Mutating a nanobody against a GIY-YIG domain protein

The nanobody studied here covers an alanine-rich helix, the polar loop that follows it and the start of a neighbouring strand. This surface belongs to a GIY-YIG domain-containing protein from candidate division TM6 bacterium GW2011_GWE2_41_16. All structures and binding effects below are computed rather than measured, so they may be mistaken.

Target sequence: MFYVYVLKSLSFPDQIYVGFTNDVEQRFAAHNAGNSPHTKKYRPWTLEFYACFRNEKSAFEFEKYLKSCSGRAFMIKRLL

Starting nanobody: QVQLVESGGGLVQPGGRLRLSCAASGFIFKDSIMQWYRQSPGTERELVAAIKVKTGKIDYGDSVKGRFTISRDNAKTTVYLEMNSLKPEDTATYYCSAIAKIAIYWGRGTQVTVSS

Here is the predicted structure of the unmutated complex.
Amino acid sequence: MFYVYVLKSLSFPDQIYVGFTNDVEQRFAAHNAGNSPHTKKYRPWTLEFYACFRNEKSAFEFEKYLKSCSGRAFMIKRLL
Amino acid sequence: QVQLVESGGGLVQPGGRLRLSCAASGFIFKDSIMQWYRQSPGTERELVAAIKVKTGKIDYGDSVKGRFTISRDNAKTTVYLEMNSLKPEDTATYYCSAIAKIAIYWGRGTQVTVSS
Repeated sequence: MFYVYVLKSLSFPDQIYVGFTNDVEQRFAAHNAGNSPHTKKYRPWTLEFYACFRNEKSAFEFEKYLKSCSGRAFMIKRLL
Repeated sequence: QVQLVESGGGLVQPGGRLRLSCAASGFIFKDSIMQWYRQSPGTERELVAAIKVKTGKIDYGDSVKGRFTISRDNAKTTVYLEMNSLKPEDTATYYCSAIAKIAIYWGRGTQVTVSS
């Protein structure tokens, strides 16, 4: 199973992180534990949304979409 | 129902020490990350210390490294923050926090004031 997830910073509400993983619980815990330099600065993080895919390519394309300008607009309007 | 209950806050002089406690319940403690955050009026919450309960791996905020120590008691499902060499800049509300599964939980906070 493949996951695309969206984190929002509590302390910096404009900071949104989109990621890809095969284990969302472990990855969410890792971000808040400071194991990722891109997200450590903006702790704490809340997990706002995640989607589960059987197909890895589909998950990859969805992550890519959410990181695009149109995907960000969709994310803010519909997911957050 | 998740509960995080902080205690041990108070008023101390500069250079003093305090020990905060956070009694935790309502989740699998050993699978969690326990944390201390602090916040002063007009500022964002700042990470003070974190511990992965299962492994004992610890991370400290830069401003408190070497002065503060986080620890846990698995039997009491409690985390502690030993605060030494306290400075006026450490004045804040201190919050216990837990990461369990896909959620982050917060205590009500306990006030620490460092002043002459």

Residues are numbered sequentially along each chain, not by an antibody scheme. At the start, the binder's Ile33 in CDR1 rests on target Ala29 and Ala33, while Ile99 in CDR3 lies against Phe28, Ala29 and Asn32 of the same helix. In CDR2, Lys57 hydrogen-bonds to target Asn35, and Asp59 forms salt bridges with target Lys40 and Arg43. Framework residues also take part, with Tyr37 and Trp106 meeting target Pro44. Every mutation is in the binder, and each design is built on the running best and compared with it.

The first design changes Lys57 to Ser, Ile99 to Phe and Ala103 to Ile. Computed binding goes down sharply. The model finds no reliable placement for the nanobody, so the new contacts are unknown. Serine may be too short to reach target Asn35, and the larger CDR3 side chains may crowd target Phe28, but these effects cannot be separated.

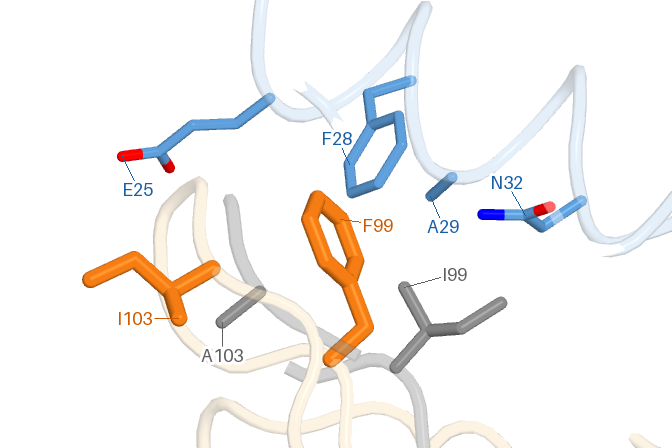
Ile99 to Phe and Ala103 to Ile near target Phe28, Ala29 and Asn32, with old side chains in gray, new ones in orange and target residues in blue. Dashes in these pictures mark polar contacts in a single prediction; the text follows the consensus of the predictions, so the two can differ.

Pairing Lys52 to Ser in CDR2 with Ile99 to Phe gives a much poorer predicted binder, again without a dependable pose. Lys52 only grazes the target in the starting design, whereas Ile99 sits directly on the helix. Phenylalanine is common to both designs so far, which suggests that an aromatic ring is too bulky there.

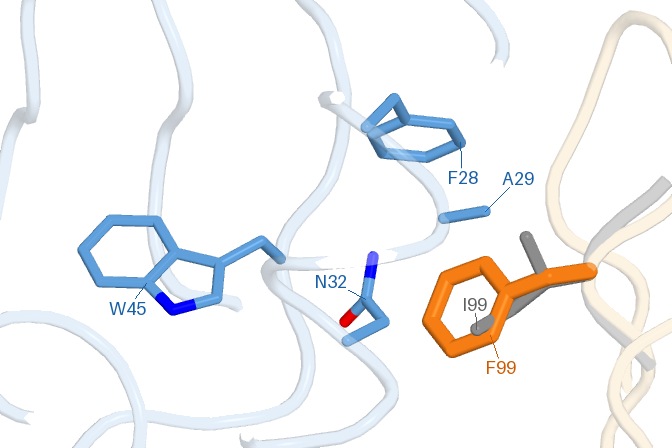
Ile99 to Phe, laid onto the starting pose, beside target Phe28, Ala29, Asn32 and Trp45.

The next design changes Ile33 to Thr, Ile99 to Thr and Lys101 to Gly. Predicted binding is greatly improved, and this becomes the running best. Threonine branches like isoleucine but is smaller and carries a hydroxyl. Both threonines keep the old packing partners, while Thr33 adds a hydrogen bond to the backbone of target Ala29 and Thr99 adds one to target Asn32. Gly101 gives up most of the lysine's contact with target Glu25. Elsewhere, binder Ala50 and Lys52 settle against the helix and the framework releases target Ser11. The smaller residues seem to allow a closer fit to the helix, though no single mutation can be credited from this design alone.

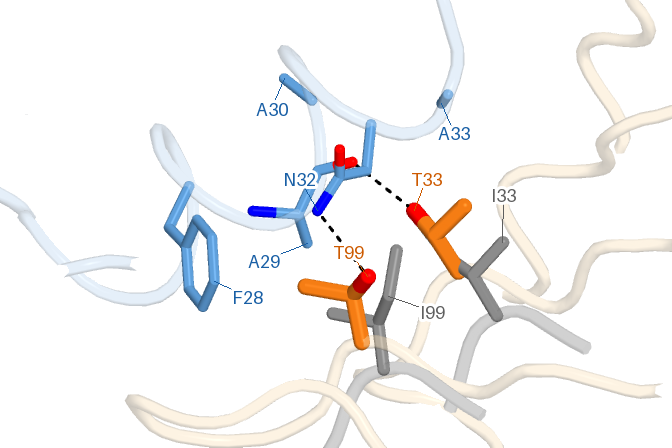
Ile99 to Thr and Ile33 to Thr with target Phe28, Ala29, Asn32 and Ala33.

Changing Thr33 to Asp, Ile102 to Leu and Ile104 to Leu is expected to hurt badly. No trustworthy complex emerges. Charged aspartate cannot donate a hydrogen bond to the backbone of target Ala29 as threonine can, and it would be costly to bury against alanines. That is a plausible cause, although the CDR3 leucines may contribute.

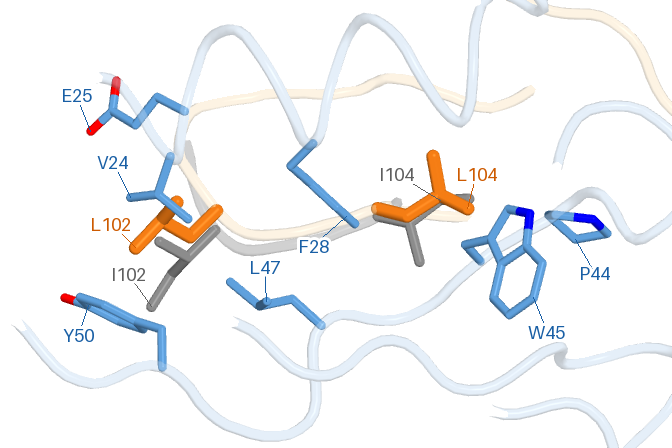
Ile102 to Leu and Ile104 to Leu among target Phe28, Pro44, Leu47 and Tyr50.

With Thr99 to Ile, Ala100 to Val and Gly101 to Lys, computed binding falls steeply. Ile99 touches the same helix residues as threonine but cannot hydrogen-bond to target Asn32. Lys101 regains target Glu25, and position 100 makes no lasting contact either way. The unmutated Thr33 also loses its hold on target Ala29, showing how changes in one loop can disturb another.

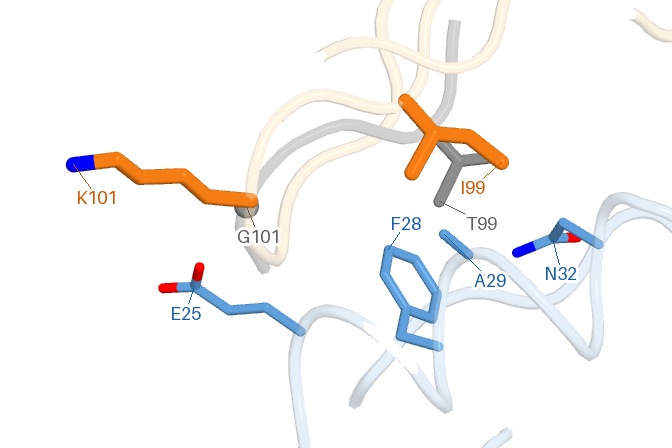
Thr99 to Ile and Gly101 to Lys facing target Glu25, Phe28, Ala29 and Asn32.

Another design combines Asp59 to Glu with Thr99 to Ile, and predicted binding is greatly reduced. The longer glutamate keeps the salt bridge to target Arg43 but loses target Lys40. The hydrogen bond to target Asn32 disappears again, and Thr33 comes away from the helix. Since both designs that restore Ile99 disturb Thr33, the threonines probably work together.

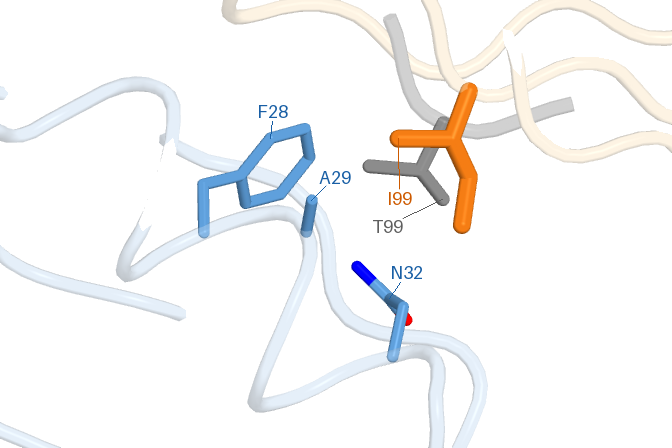
Thr99 to Ile against target Phe28, Ala29 and Asn32.

Mutating Thr99 to Arg and Ile102 to Ala yields a far poorer predicted binder. Its position on the target is too uncertain for contacts to be read. A long, charged arginine probably cannot fit where threonine meets the helix, and alanine removes much of the hydrophobic surface that Ile102 offers to target Leu47.

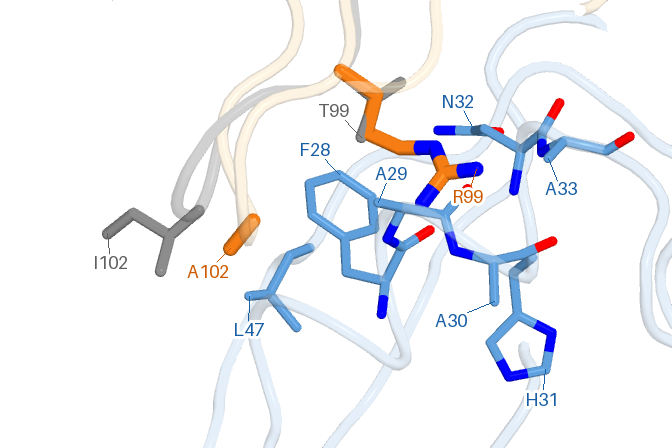
Thr99 to Arg and Ile102 to Ala, overlaid on the earlier pose, with target Phe28, Ala29, Asn32 and Leu47.

Next come Thr33 to Gln and Lys52 to Ser, which send computed binding down by a large margin. Gln33 hydrogen-bonds to the target backbone at Asn32 instead of Ala29, and Ser52 loses the lysine's packing along the helix. Binder Thr99 also parts from target Asn32, while the framework returns to target Ser11. The longer glutamine may push the nanobody back toward its starting arrangement, so one hydrogen bond is not necessarily a substitute for another.

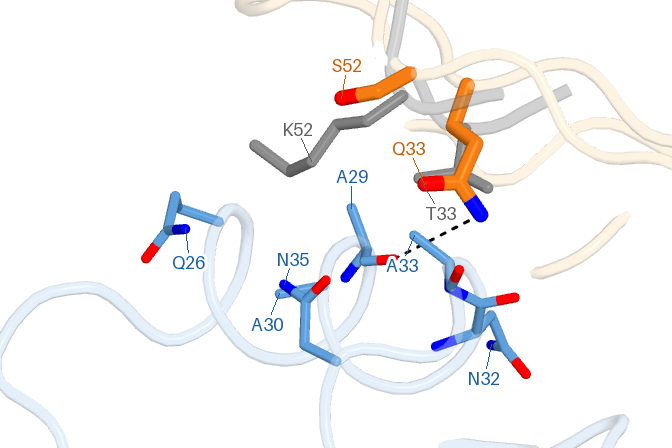
Thr33 to Gln and Lys52 to Ser near target Ala29, Ala30, Asn32 and Ala33.

Gly101 to Leu together with Ile102 to Val is expected to hurt a great deal. Leu101, like glycine, only brushes target Glu25 and Phe28, and Val102 keeps target Leu47 while adding Tyr50. Farther away, the binder's framework Tyr37 and Leu47 lose contact with target Arg43. The local contacts do not explain so large a drop, though replacing a flexible glycine could reshape CDR3.

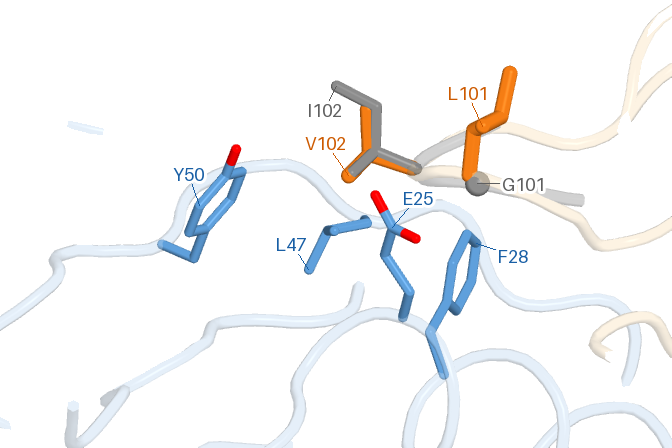
Ile102 to Val and Gly101 to Leu beside target Glu25, Phe28, Leu47 and Tyr50.

In CDR2, the next design changes Lys52 to Gln and Lys57 to Arg. Computed binding goes up, and both mutations join the running best. Gln52 trades the lysine's packing on the helix alanines for a hydrogen bond to target Asn35. Lys57 by this stage only leans on Asn35, whereas Arg57 also hydrogen-bonds to it. An asparagine amide both donates and accepts hydrogen bonds, which may be why these polar partners suit it.

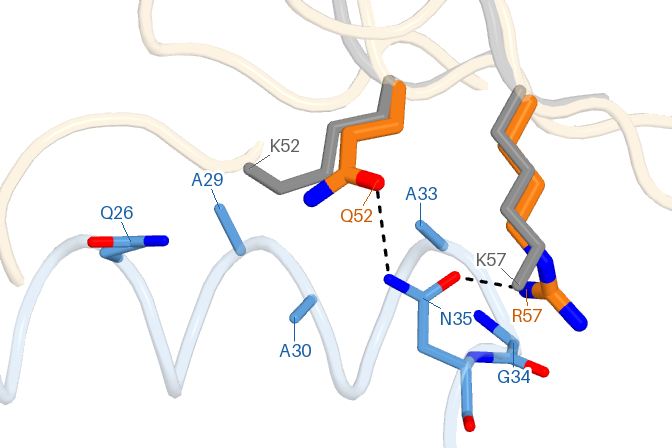
Lys52 to Gln and Lys57 to Arg around target Ala29, Ala30, Ala33 and Asn35.

Changing Ala103 to Gly and Ile104 to Leu makes a better predicted binder, which becomes the running best. Ile104 only skims the target, but Leu104 packs against target Leu10 and Pro44. Position 103 stays at the edge of target Phe28, and binder Leu47 loses target Arg43. Leucine branches farther from the backbone, which probably helps it reach this nonpolar patch, perhaps aided by the flexible glycine. The same leucine appeared earlier alongside Asp33, so a mutation from a poorly rated combination can still merit another try.

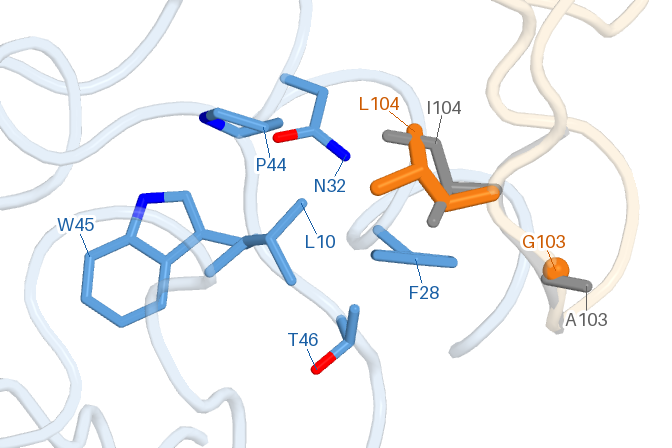
Ile104 to Leu and Ala103 to Gly with target Leu10, Phe28 and Pro44.

After Gln52 to Ser and Arg57 to Asp, predicted binding is essentially unchanged, and the running best stays as it is. Both shorter side chains make only glancing contact, and the hydrogen bonds to target Asn35 vanish. The contacts do not explain why this costs so little, but it cautions against treating those bonds as essential.

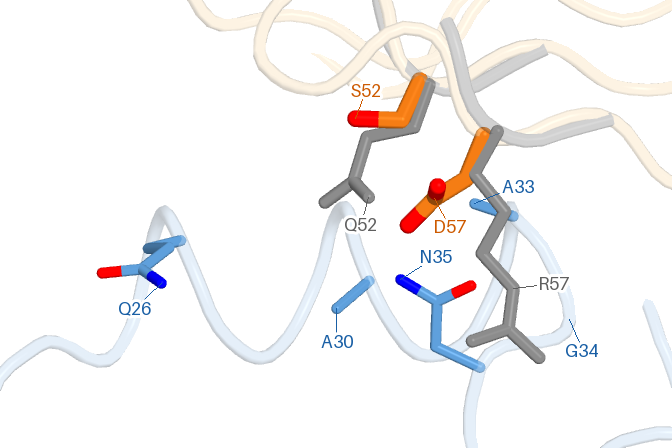
Gln52 to Ser and Arg57 to Asp near target Ala33, Gly34 and Asn35.

A design with Ile102 to Met and Leu104 to Val lowers computed binding. Met102 keeps target Leu47 and Tyr50, both of which Ile102 now contacts, and adds target Glu25. The shorter Val104 meets target Phe28 instead of Leu10 and Pro44. Leaving that patch may outweigh anything methionine adds, although neither mutation is tested alone.

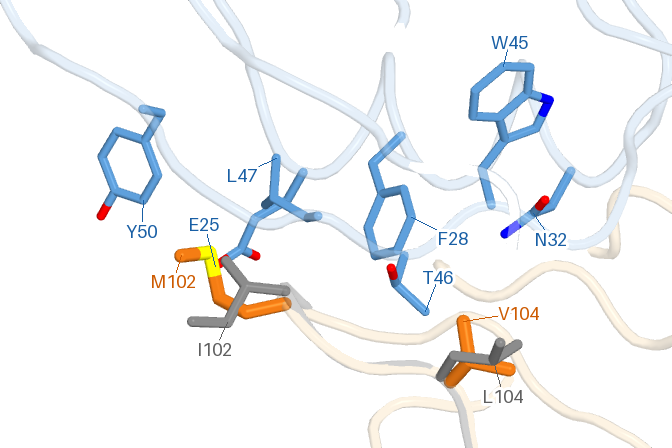
Ile102 to Met and Leu104 to Val among target Glu25, Phe28, Leu47 and Tyr50.

Thr99 to Ala with Ile102 to Pro is expected to hurt. Alanine still fits against target Phe28 and Asn32, but loses the hydrogen bond and the contact with Ala29. Proline scarcely reaches target Leu47 and no longer meets Tyr50. New packing by binder Thr33 on target Asn32, and by binder Leu104 on target Thr46, apparently does not compensate.

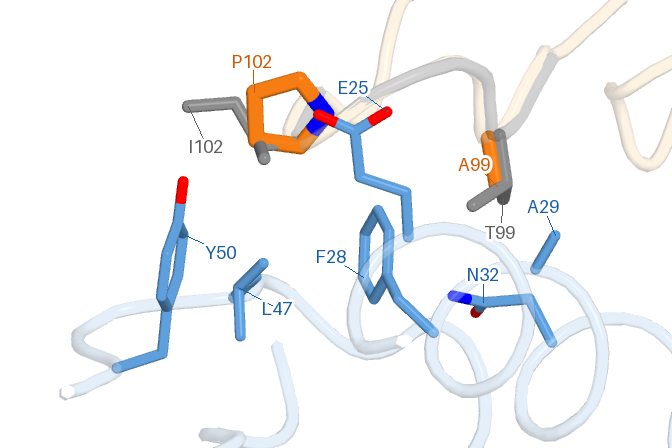
Thr99 to Ala and Ile102 to Pro facing target Phe28, Asn32, Leu47 and Tyr50.

With Arg57 to Lys and Asp59 to Asn, predicted binding is reduced. Lys57 touches target Asn35 without a hydrogen bond. Neutral Asn59 hydrogen-bonds to target Arg43 but cannot form the salt bridges to it and Lys40. Because position 57 tolerated aspartate in another design, the lost charge at 59 is the likelier cause.

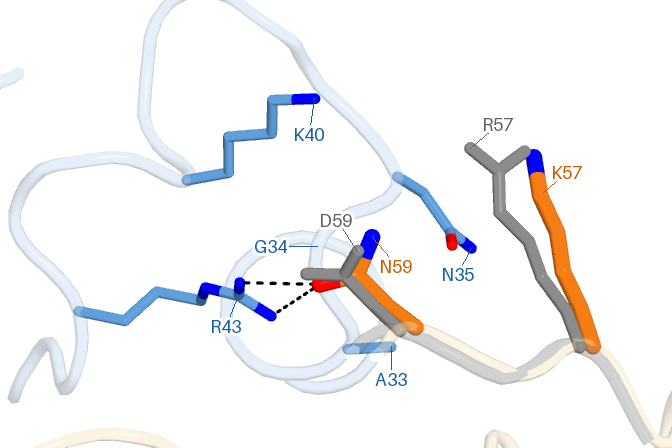
Asp59 to Asn and Arg57 to Lys beside target Asn35, Lys40 and Arg43.

Changing Thr33 to Lys and Asp59 to Ser produces a much poorer predicted binder. The model cannot settle on how it would sit. Lysine is probably too long for threonine's place on the helix, and serine offers no negative charge to target Lys40 and Arg43.

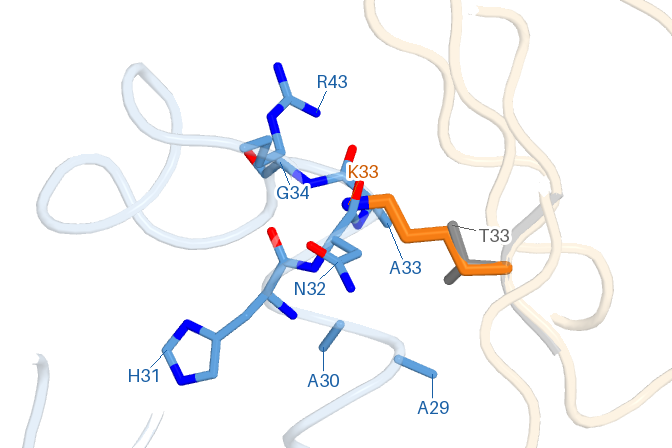
Thr33 to Lys, placed on the earlier pose, with target Ala29, Asn32 and Ala33.

The best design overall carries Ile33 to Thr, Lys52 to Gln, Lys57 to Arg, Ile99 to Thr, Lys101 to Gly, Ala103 to Gly and Ile104 to Leu. It is a far better predicted binder than the starting nanobody, and its interface is modelled with confidence.

Final nanobody: QVQLVESGGGLVQPGGRLRLSCAASGFIFKDSTMQWYRQSPGTERELVAAIQVKTGRIDYGDSVKGRFTISRDNAKTTVYLEMNSLKPEDTATYYCSATAGIGLYWGRGTQVTVSS

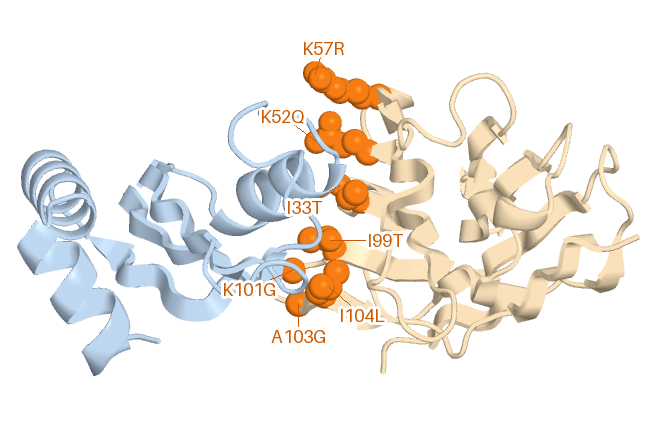
The whole final complex, with the target in pale blue, the binder in pale orange and the side chains that differ from the start as orange spheres.

Against the target's helix, the predictions favor small side chains that both pack and hydrogen-bond: threonine at binder position 33 for the Ala29 backbone, and at 99 for Asn32. They favor aspartate at 59, where its charge and length suit target Lys40 and Arg43. In CDR3 they favor isoleucine at 102 against target Leu47 and Tyr50, and leucine at 104 against target Leu10 and Pro44, with glycines at 101 and 103. Binder Gln52 and Arg57 suit target Asn35, though these positions appear more tolerant, and the unmutated framework Tyr37 and Trp106 stay on target Pro44. The predictions argue against bulky or charged residues at 33 and 99, against giving up either hydroxyl, and against lengthening or neutralizing Asp59. Because every design changes several residues at once, each of these preferences remains an inference from combinations.